The target was a bacterial Cro/C1-type HTH DNA-binding domain-containing protein, possibly a single domain of it.

Target sequence: MNKLKLKSFMVLNCDTLETLSKALGITTVTLCYKMNEYKGSEFKQSEIASIKERYNLTPKEIEEIFFN

Starting antibody Fv (heavy chain H: and light chain L:, each numbered sequentially; target residues carry no prefix): VH: QVQLQQSGPELVRPGVSVKISCKGSGYTFTKYYMHWVKQSHAESLEWIGVIDPEDGETNYNQKFKDKATMTVDISSSTAYLELARLTSEDSAIYYCARSKSRRSPMLYWGQGTLVTVSS VL: DIVMTQTPKFLLVSAGDKVTITCKASQSVDESLTWYQQKPGQSPKLLIYYASFQRAGVPDRFTGSGYGTDFTFTISTVQAEDLAVYFCQQFYGDTATFGGGTKVEIK

Co-folded model of the target and the binder:
Amino acid sequence: MNKLKLKSFMVLNCDTLETLSKALGITTVTLCYKMNEYKGSEFKQSEIASIKERYNLTPKEIEEIFFN
Amino acid sequence: QVQLQQSGPELVRPGVSVKISCKGSGYTFTKYYMHWVKQSHAESLEWIGVIDPEDGETNYNQKFKDKATMTVDISSSTAYLELARLTSEDSAIYYCARSKSRRSPMLYWGQGTLVTVSS
Amino acid sequence: DIVMTQTPKFLLVSAGDKVTITCKASQSVDESLTWYQQKPGQSPKLLIYYASFQRAGVPDRFTGSGYGTDFTFTISTVQAEDLAVYFCQQFYGDTATFGGGTKVEIK
Repeated sequence: MNKLKLKSFMVLNCDTLETLSKALGITTVTLCYKMNEYKGSEFKQSEIASIKERYNLTPKEIEEIFFN
Repeated sequence: QVQLQQSGPELVRPGVSVKISCKGSGYTFTKYYMHWVKQSHAESLEWIGVIDPEDGETNYNQKFKDKATMTVDISSSTAYLELARLTSEDSAIYYCARSKSRRSPMLYWGQGTLVTVSS
Repeated sequence: DIVMTQTPKFLLVSAGDKVTITCKASQSVDESLTWYQQKPGQSPKLLIYYASFQRAGVPDRFTGSGYGTDFTFTISTVQAEDLAVYFCQQFYGDTATFGGGTKVEIK
């Protein structure tokens, strides 16, 4: 996943690791692990869907962040 | 841009083996999983398996476990599918496809390699 | 293996019609379902993934929905260039499996 691109959307939407992790229903530690792909950690579909809705991401932006 | 370029068509006799290739470009080859898919006819797609190029670890569809062998050559960014002891039932188009993880969408596909087993 | 039952097998429609294709899984695949379009002579193209996520560059007329075992793919206003075979595919299990395909022809 593209950590820098996700962080840019967080800044634009006034999010921190705490506010985004709360919105996803996960811990801040878990969010960090997923963003760094620590031990193969990855976002679930429900978490990607929540980020899509929260930041109004286009299909291109979703692919650039999570699947490229 | 991500591109998967497959080797050309194969016309082979029954009983021999064939090895087809899929070269990945425009991305870091070892960071993504490679899948192989068989198309016997217009309405028949079958997943053969997936390989992790980083360590060569494979997961095969049980149906293909004794037919297909997936390997990679990291230095050339190329995945290989070898089909053993060919019969007419192996005549098909074979695709490679890339995913980010073992169980994630296959967003990028090769152009396909036609394998024809003559009688 | 998770069996994907895709219906209908064939549709003959007019341009402007709504197309609806369904896939039923033999067990829950949550939202781990993909829809492909394969035009004659081409490789499959992923249109929809995670049941409802639209691939970048895919026209808005293509949508997907569903969760668990029942999934629907829709072309809201079919066009002549939509002539293709459409497949569903699950990626939930250890072995990915495809539906039997739906051939869409335009009058």

All structures and binding effects described here were computed, not measured.

Trial 1 made two substitutions in CDR-H3, H:S104Y and H:L107F. Per the model, binding moved sharply upward from the starting design. H:S104 had made no lasting contact, whereas the tyrosine lay against E42 and F67 and hydrogen-bonded to the F43 backbone. H:F107 kept the leucine's contact with F67 and added E63, although a salt bridge from L:R55 to E63 was lost. More aromatic surface around F67 probably helped, but neither substitution was tested alone. Both were carried forward, making this the reference, the best design so far.

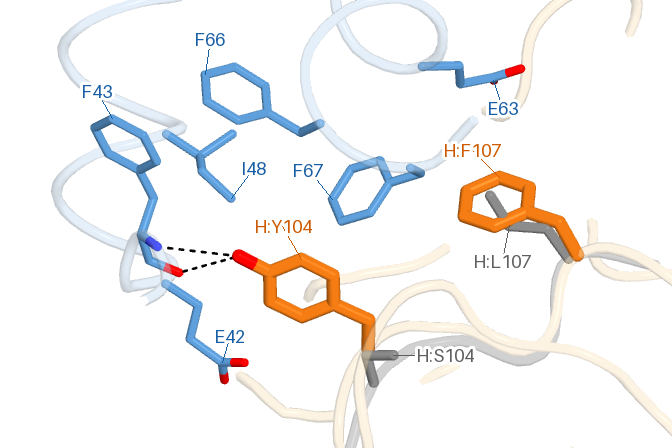
H:S104Y and H:L107F near E42, F43, E63 and F67, with old side chains gray, new ones orange and target residues blue. In every panel, a dashed line is a polar contact in that particular model; the text follows the consensus of the predictions, so the two can differ.

Trial 2 combined H:K100R with H:Y104L. The variant's predicted grip was much looser than the reference's. The arginine still touched F67, as the lysine had, and formed a salt bridge with E37. The leucine, with no hydroxyl, kept F67 but lost E42 and the hydrogen bond to F43, while H:P105 came away from F67. Those losses may have outweighed the salt bridge.

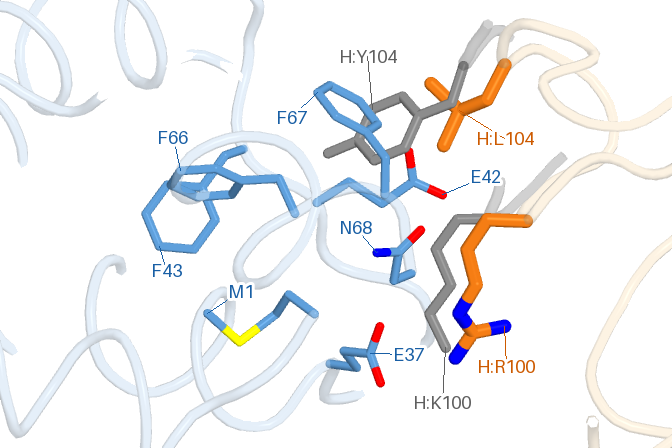
H:K100R and H:Y104L with E37, E42, F43 and F67.

In trial 3, L:A56P in CDR-L2 was a large predicted loss for binding. The alanine had rested on P59 and K60 and made a backbone hydrogen bond to E63. Proline touched all three but has no amide hydrogen to donate, which probably explained the loss. The return of the L:R55 salt bridge did not compensate.

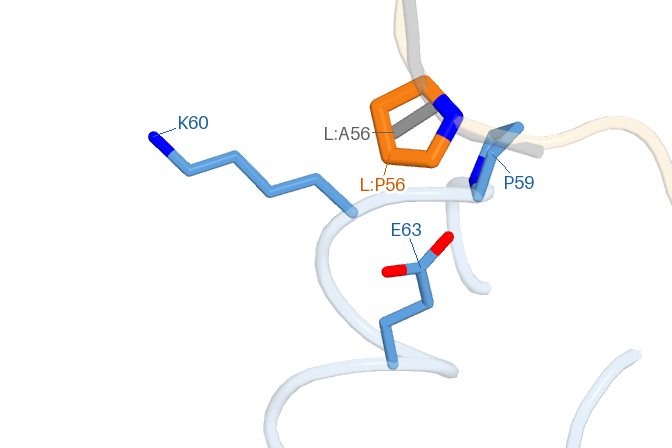
L:A56P beside P59, K60 and E63.

With L:Y49H, a framework substitution made in trial 4, predicted affinity fell steeply. Histidine still met F67, but the hydrogen bonds from H:Y32 to N68 and from H:Y104 to F43 disappeared, even as L:F53 gained contacts. The smaller, more polar ring may have seated F67 differently and disturbed the heavy chain's hold.

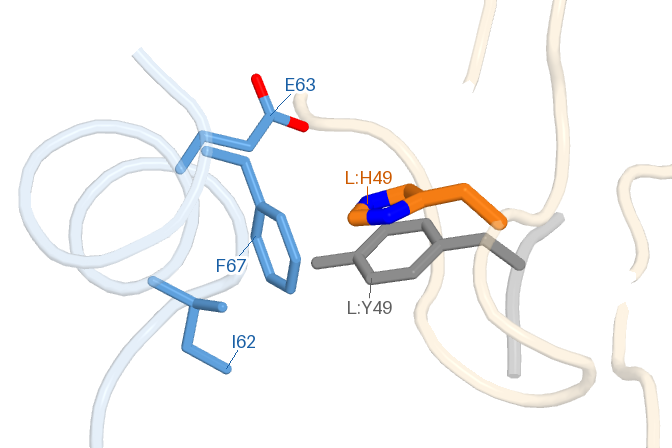
L:Y49H with I62, E63 and F67.

Trial 5 paired H:K100Q with L:Y49G, and the bottom line was far poorer predicted binding. Both original side chains had lain against F67. The variant could not be placed reliably on the target, so its contacts were unknown and the cost could not be divided between the lost charge and the lost ring.

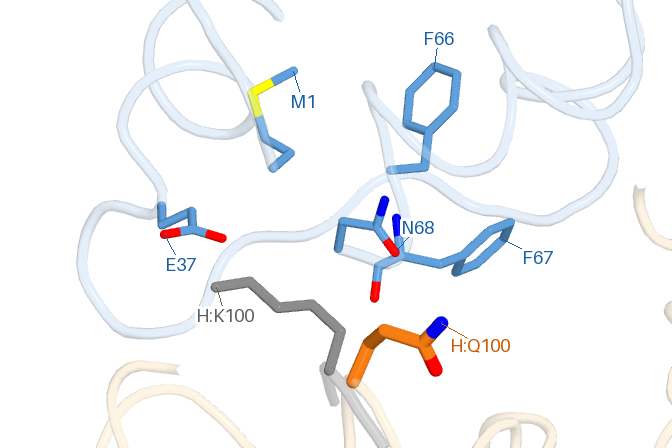
H:K100Q near E37 and F67, with the variant laid onto the earlier design's pose.

After L:F53L in trial 6, modelled binding moved downward. The CDR-L2 phenylalanine had covered helical residues A49 and K52, whereas leucine reached only K52. A smaller hydrophobic side chain apparently covered too little of this surface.

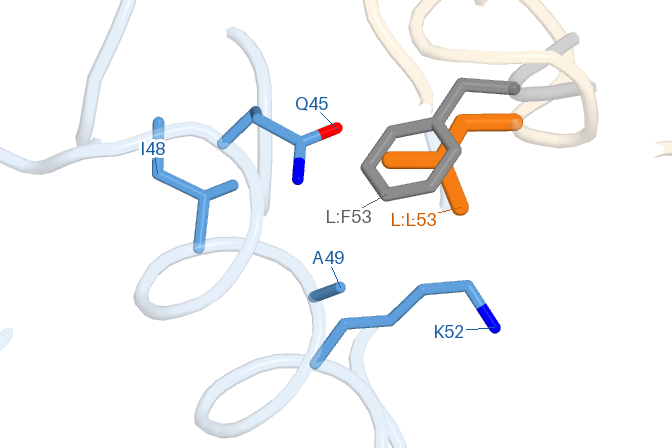
L:F53L facing Q45, I48, A49 and K52.

Trial 7 introduced H:Y104E and L:F53M, and the computed grip was much looser. The glutamate kept contact with F67 but gave up the F43 hydrogen bond and put a negative charge beside E42, where repulsion would be expected. The methionine retained A49 but lost K52. Either substitution could have contributed.

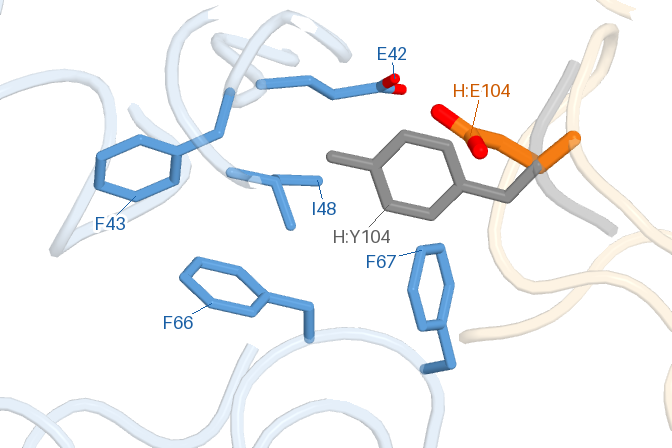
H:Y104E near E42, F43 and F67.

In trial 8, H:P105M with H:Y108L was a predicted loss for binding. Methionine touched F67 as proline had, while the leucine lost the tyrosine's faint contact with N68. Nearby, H:R103 engaged E42, F43 and F67, but H:Y32 left N68 and H:K100 left F67. This suggested an unfavorable rearrangement of CDR-H3, and the reference remained the design from trial 1.

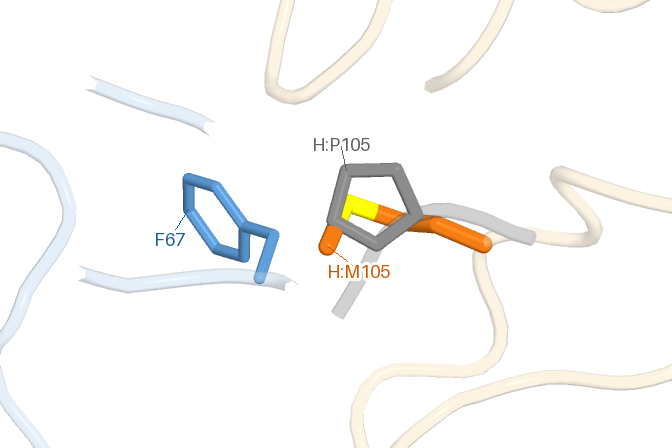
H:P105M beside F67.

With H:Y32F in trial 9, predicted affinity rose. The CDR-H1 ring stayed against N68, the last residue of the target sequence, but lost its hydrogen bond to that residue's backbone. H:R98 formed a hydrogen bond to N68 instead, so removing the hydroxyl may have admitted a better partner. The substitution joined the reference.

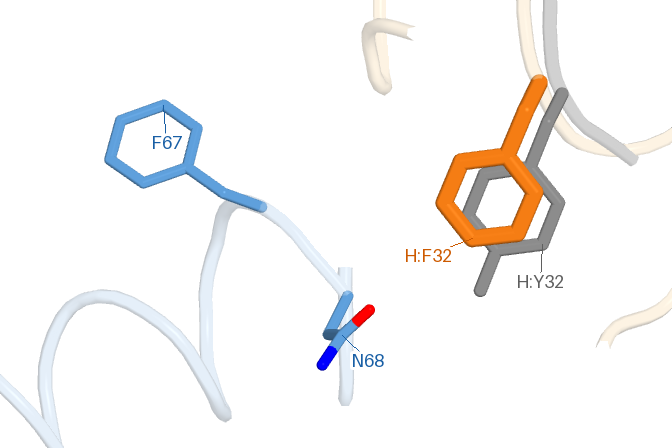
H:Y32F with F67 and N68.

The bottom line on L:R55D, in trial 10, was much poorer predicted binding. The CDR-L2 arginine had only grazed P59 and E63, and the variant had no dependable pose. An aspartate so near E63 might have been repelled, though no contacts were available to confirm this.

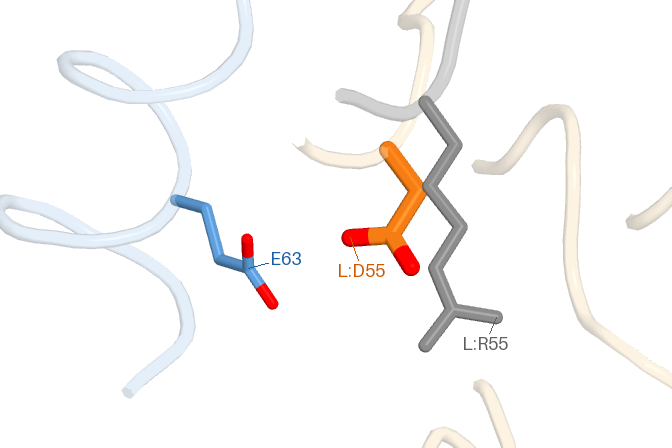
L:R55D near E63.

Trial 11 tested L:F53W, and per the model binding moved upward. In the current reference, the phenylalanine touched A49, K52 and I62. Tryptophan kept these and added I48, its broader ring apparently covering more of the nonpolar surface between the helices. It was carried forward into the reference.

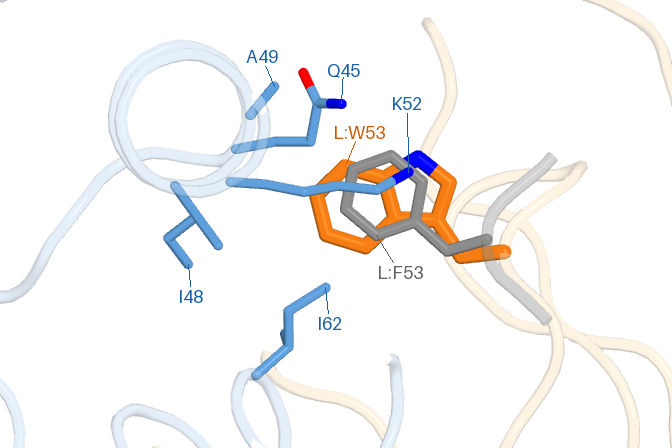
L:F53W with I48, A49, K52 and I62.

Trial 12 combined L:W53D with L:A56K, and the predicted grip was far looser. No trustworthy pose emerged. A short, charged side chain had replaced the ring on I48, A49, K52 and I62, and a lysine had been placed where alanine met K60. Lost packing and charge repulsion were both plausible causes.

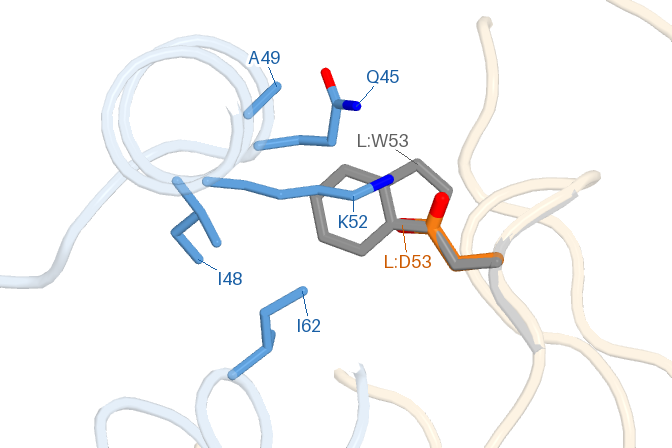
L:W53D near I48, A49, K52 and I62, with the variant laid onto the earlier design's pose.

In trial 13, L:R55Q was a loss for modelled binding. Both arginine and glutamine merely brushed P59 and E63, so contacts did not explain the result. Together with the aspartate variant, it suggested that positive charge near E63 helped even without a steady salt bridge.

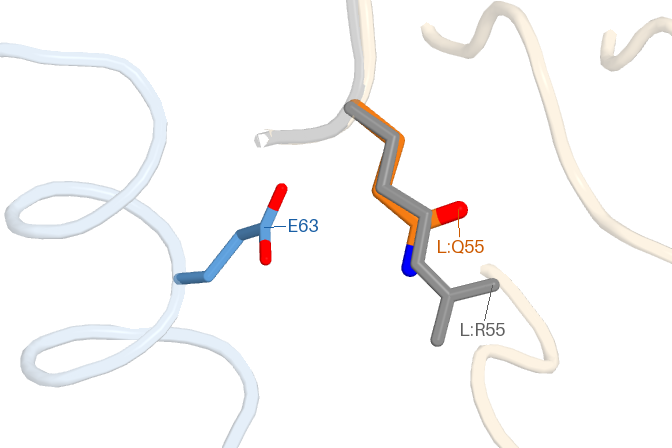
L:R55Q near E63.

With H:K100Y in trial 14, predicted affinity fell. In this reference, the lysine formed a salt bridge with E37 and lay against F67. Tyrosine touched M1, E37 and F67 and hydrogen-bonded to E37 and the M1 backbone. The added contacts apparently did not repay the lost charge pair.

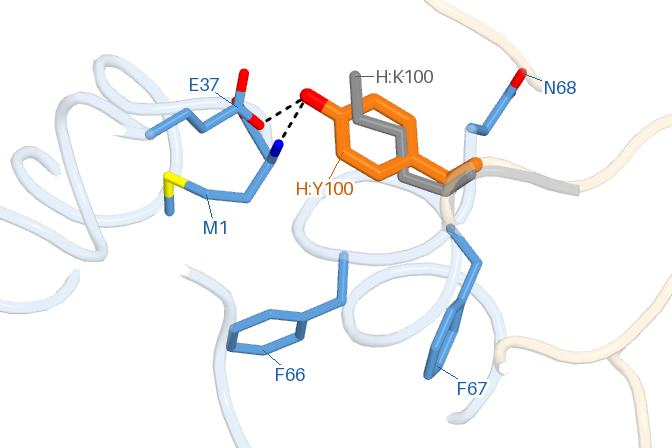
H:K100Y with M1, E37 and F67.

Trial 15 made L:W53L, and the bottom line was far poorer computed binding. Leucine again reached only K52, abandoning I48, A49 and I62. L:S32 gained a hydrogen bond to Q45, but H:K100 lost its salt bridge. As in trial 6, leucine seemed too small for the site.

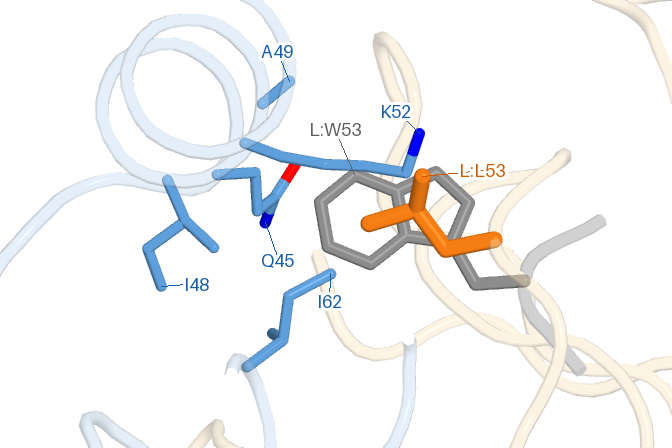
L:W53L with I48, A49, K52 and I62.

After L:W53R in trial 16, modelled binding moved sharply downward. Arginine traded all of the tryptophan's packing for a hydrogen bond to Q45, and L:E31 lost its contact with Q45. Length evidently could not replace a broad ring, and a positive charge probably suited the neighborhood of K52 poorly.

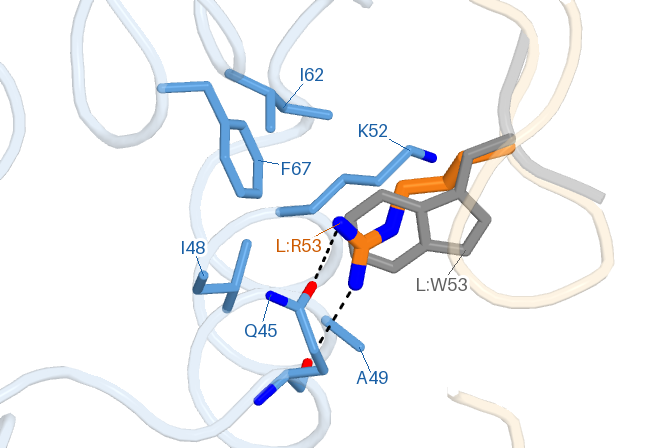
L:W53R among Q45, I48, A49, K52 and I62.

Trial 17 paired L:Y49F with L:Y50G, and the predicted grip was much looser. L:F49 kept F67 and added P59 and I62. L:Y50 had lain on Q45 and F67, whereas glycine hardly reached Q45. Despite some new packing elsewhere, L:A56 lost P59 and its hydrogen bond to E63. The missing ring was a likely cause, but the two substitutions were not separated.

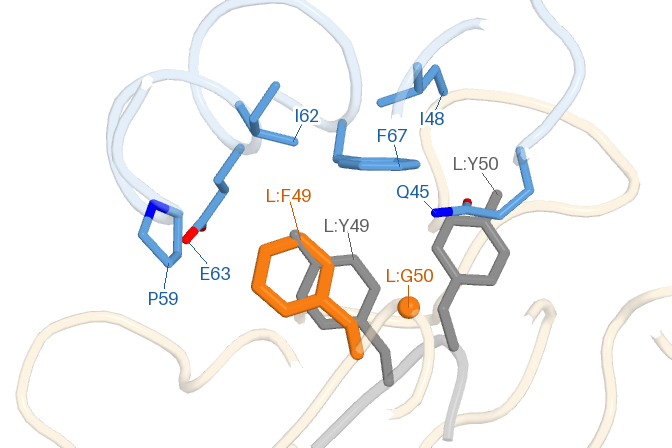
L:Y49F and L:Y50G with Q45, P59, I62 and F67.

In trial 18, H:P105A was a predicted loss for binding. Proline had rested against F67, while alanine made no persistent contact. The proline ring may have both supplied packing and held CDR-H3 in shape.

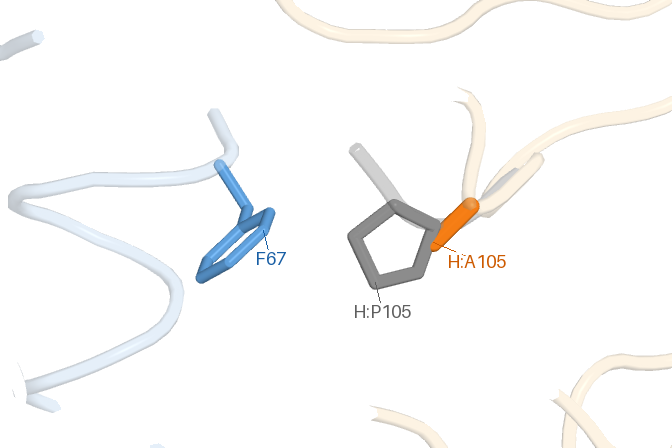
H:P105A beside F67.

The best design overall came from trial 11. It carried H:Y32F, H:S104Y, H:L107F and L:F53W, had a confidently modelled interface, and was predicted to bind far better than the starting design.

Final sequence: VH: QVQLQQSGPELVRPGVSVKISCKGSGYTFTKFYMHWVKQSHAESLEWIGVIDPEDGETNYNQKFKDKATMTVDISSSTAYLELARLTSEDSAIYYCARSKSRRYPMFYWGQGTLVTVSS VL: DIVMTQTPKFLLVSAGDKVTITCKASQSVDESLTWYQQKPGQSPKLLIYYASWQRAGVPDRFTGSGYGTDFTFTISTVQAEDLAVYFCQQFYGDTATFGGGTKVEIK

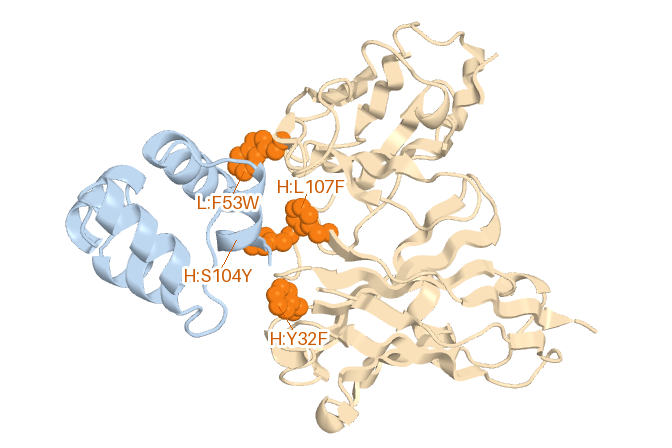
The final complex, with the target pale blue, the binder pale orange and side chains that differ from the start as orange spheres.

The predictions favored surrounding F67 with rings, namely H:Y104, H:P105, H:F107, L:Y49 and L:Y50, with H:Y104 also hydrogen-bonding to the F43 backbone. They favored a large aromatic at position L:53, with tryptophan the best of those tried, to cover I48, A49, K52 and I62. At N68 they preferred phenylalanine at H:32, alongside a hydrogen bond from H:R98. The acidic residues were best met by H:K100 at E37, by hydrogen bonding from H:S101 at E42, and by L:R55 and the backbone amide of L:A56 near E63.

The predictions disfavored shrinking the rings around F67, small or charged side chains at L:53, proline at L:56, and removing the positive charge at H:100 or L:55. Acidic side chains near E42 or E63 also appeared only in designs that fared poorly. Extra contacts alone were no guarantee of better predicted binding, particularly when they came at the price of an existing charge pair or packing surface.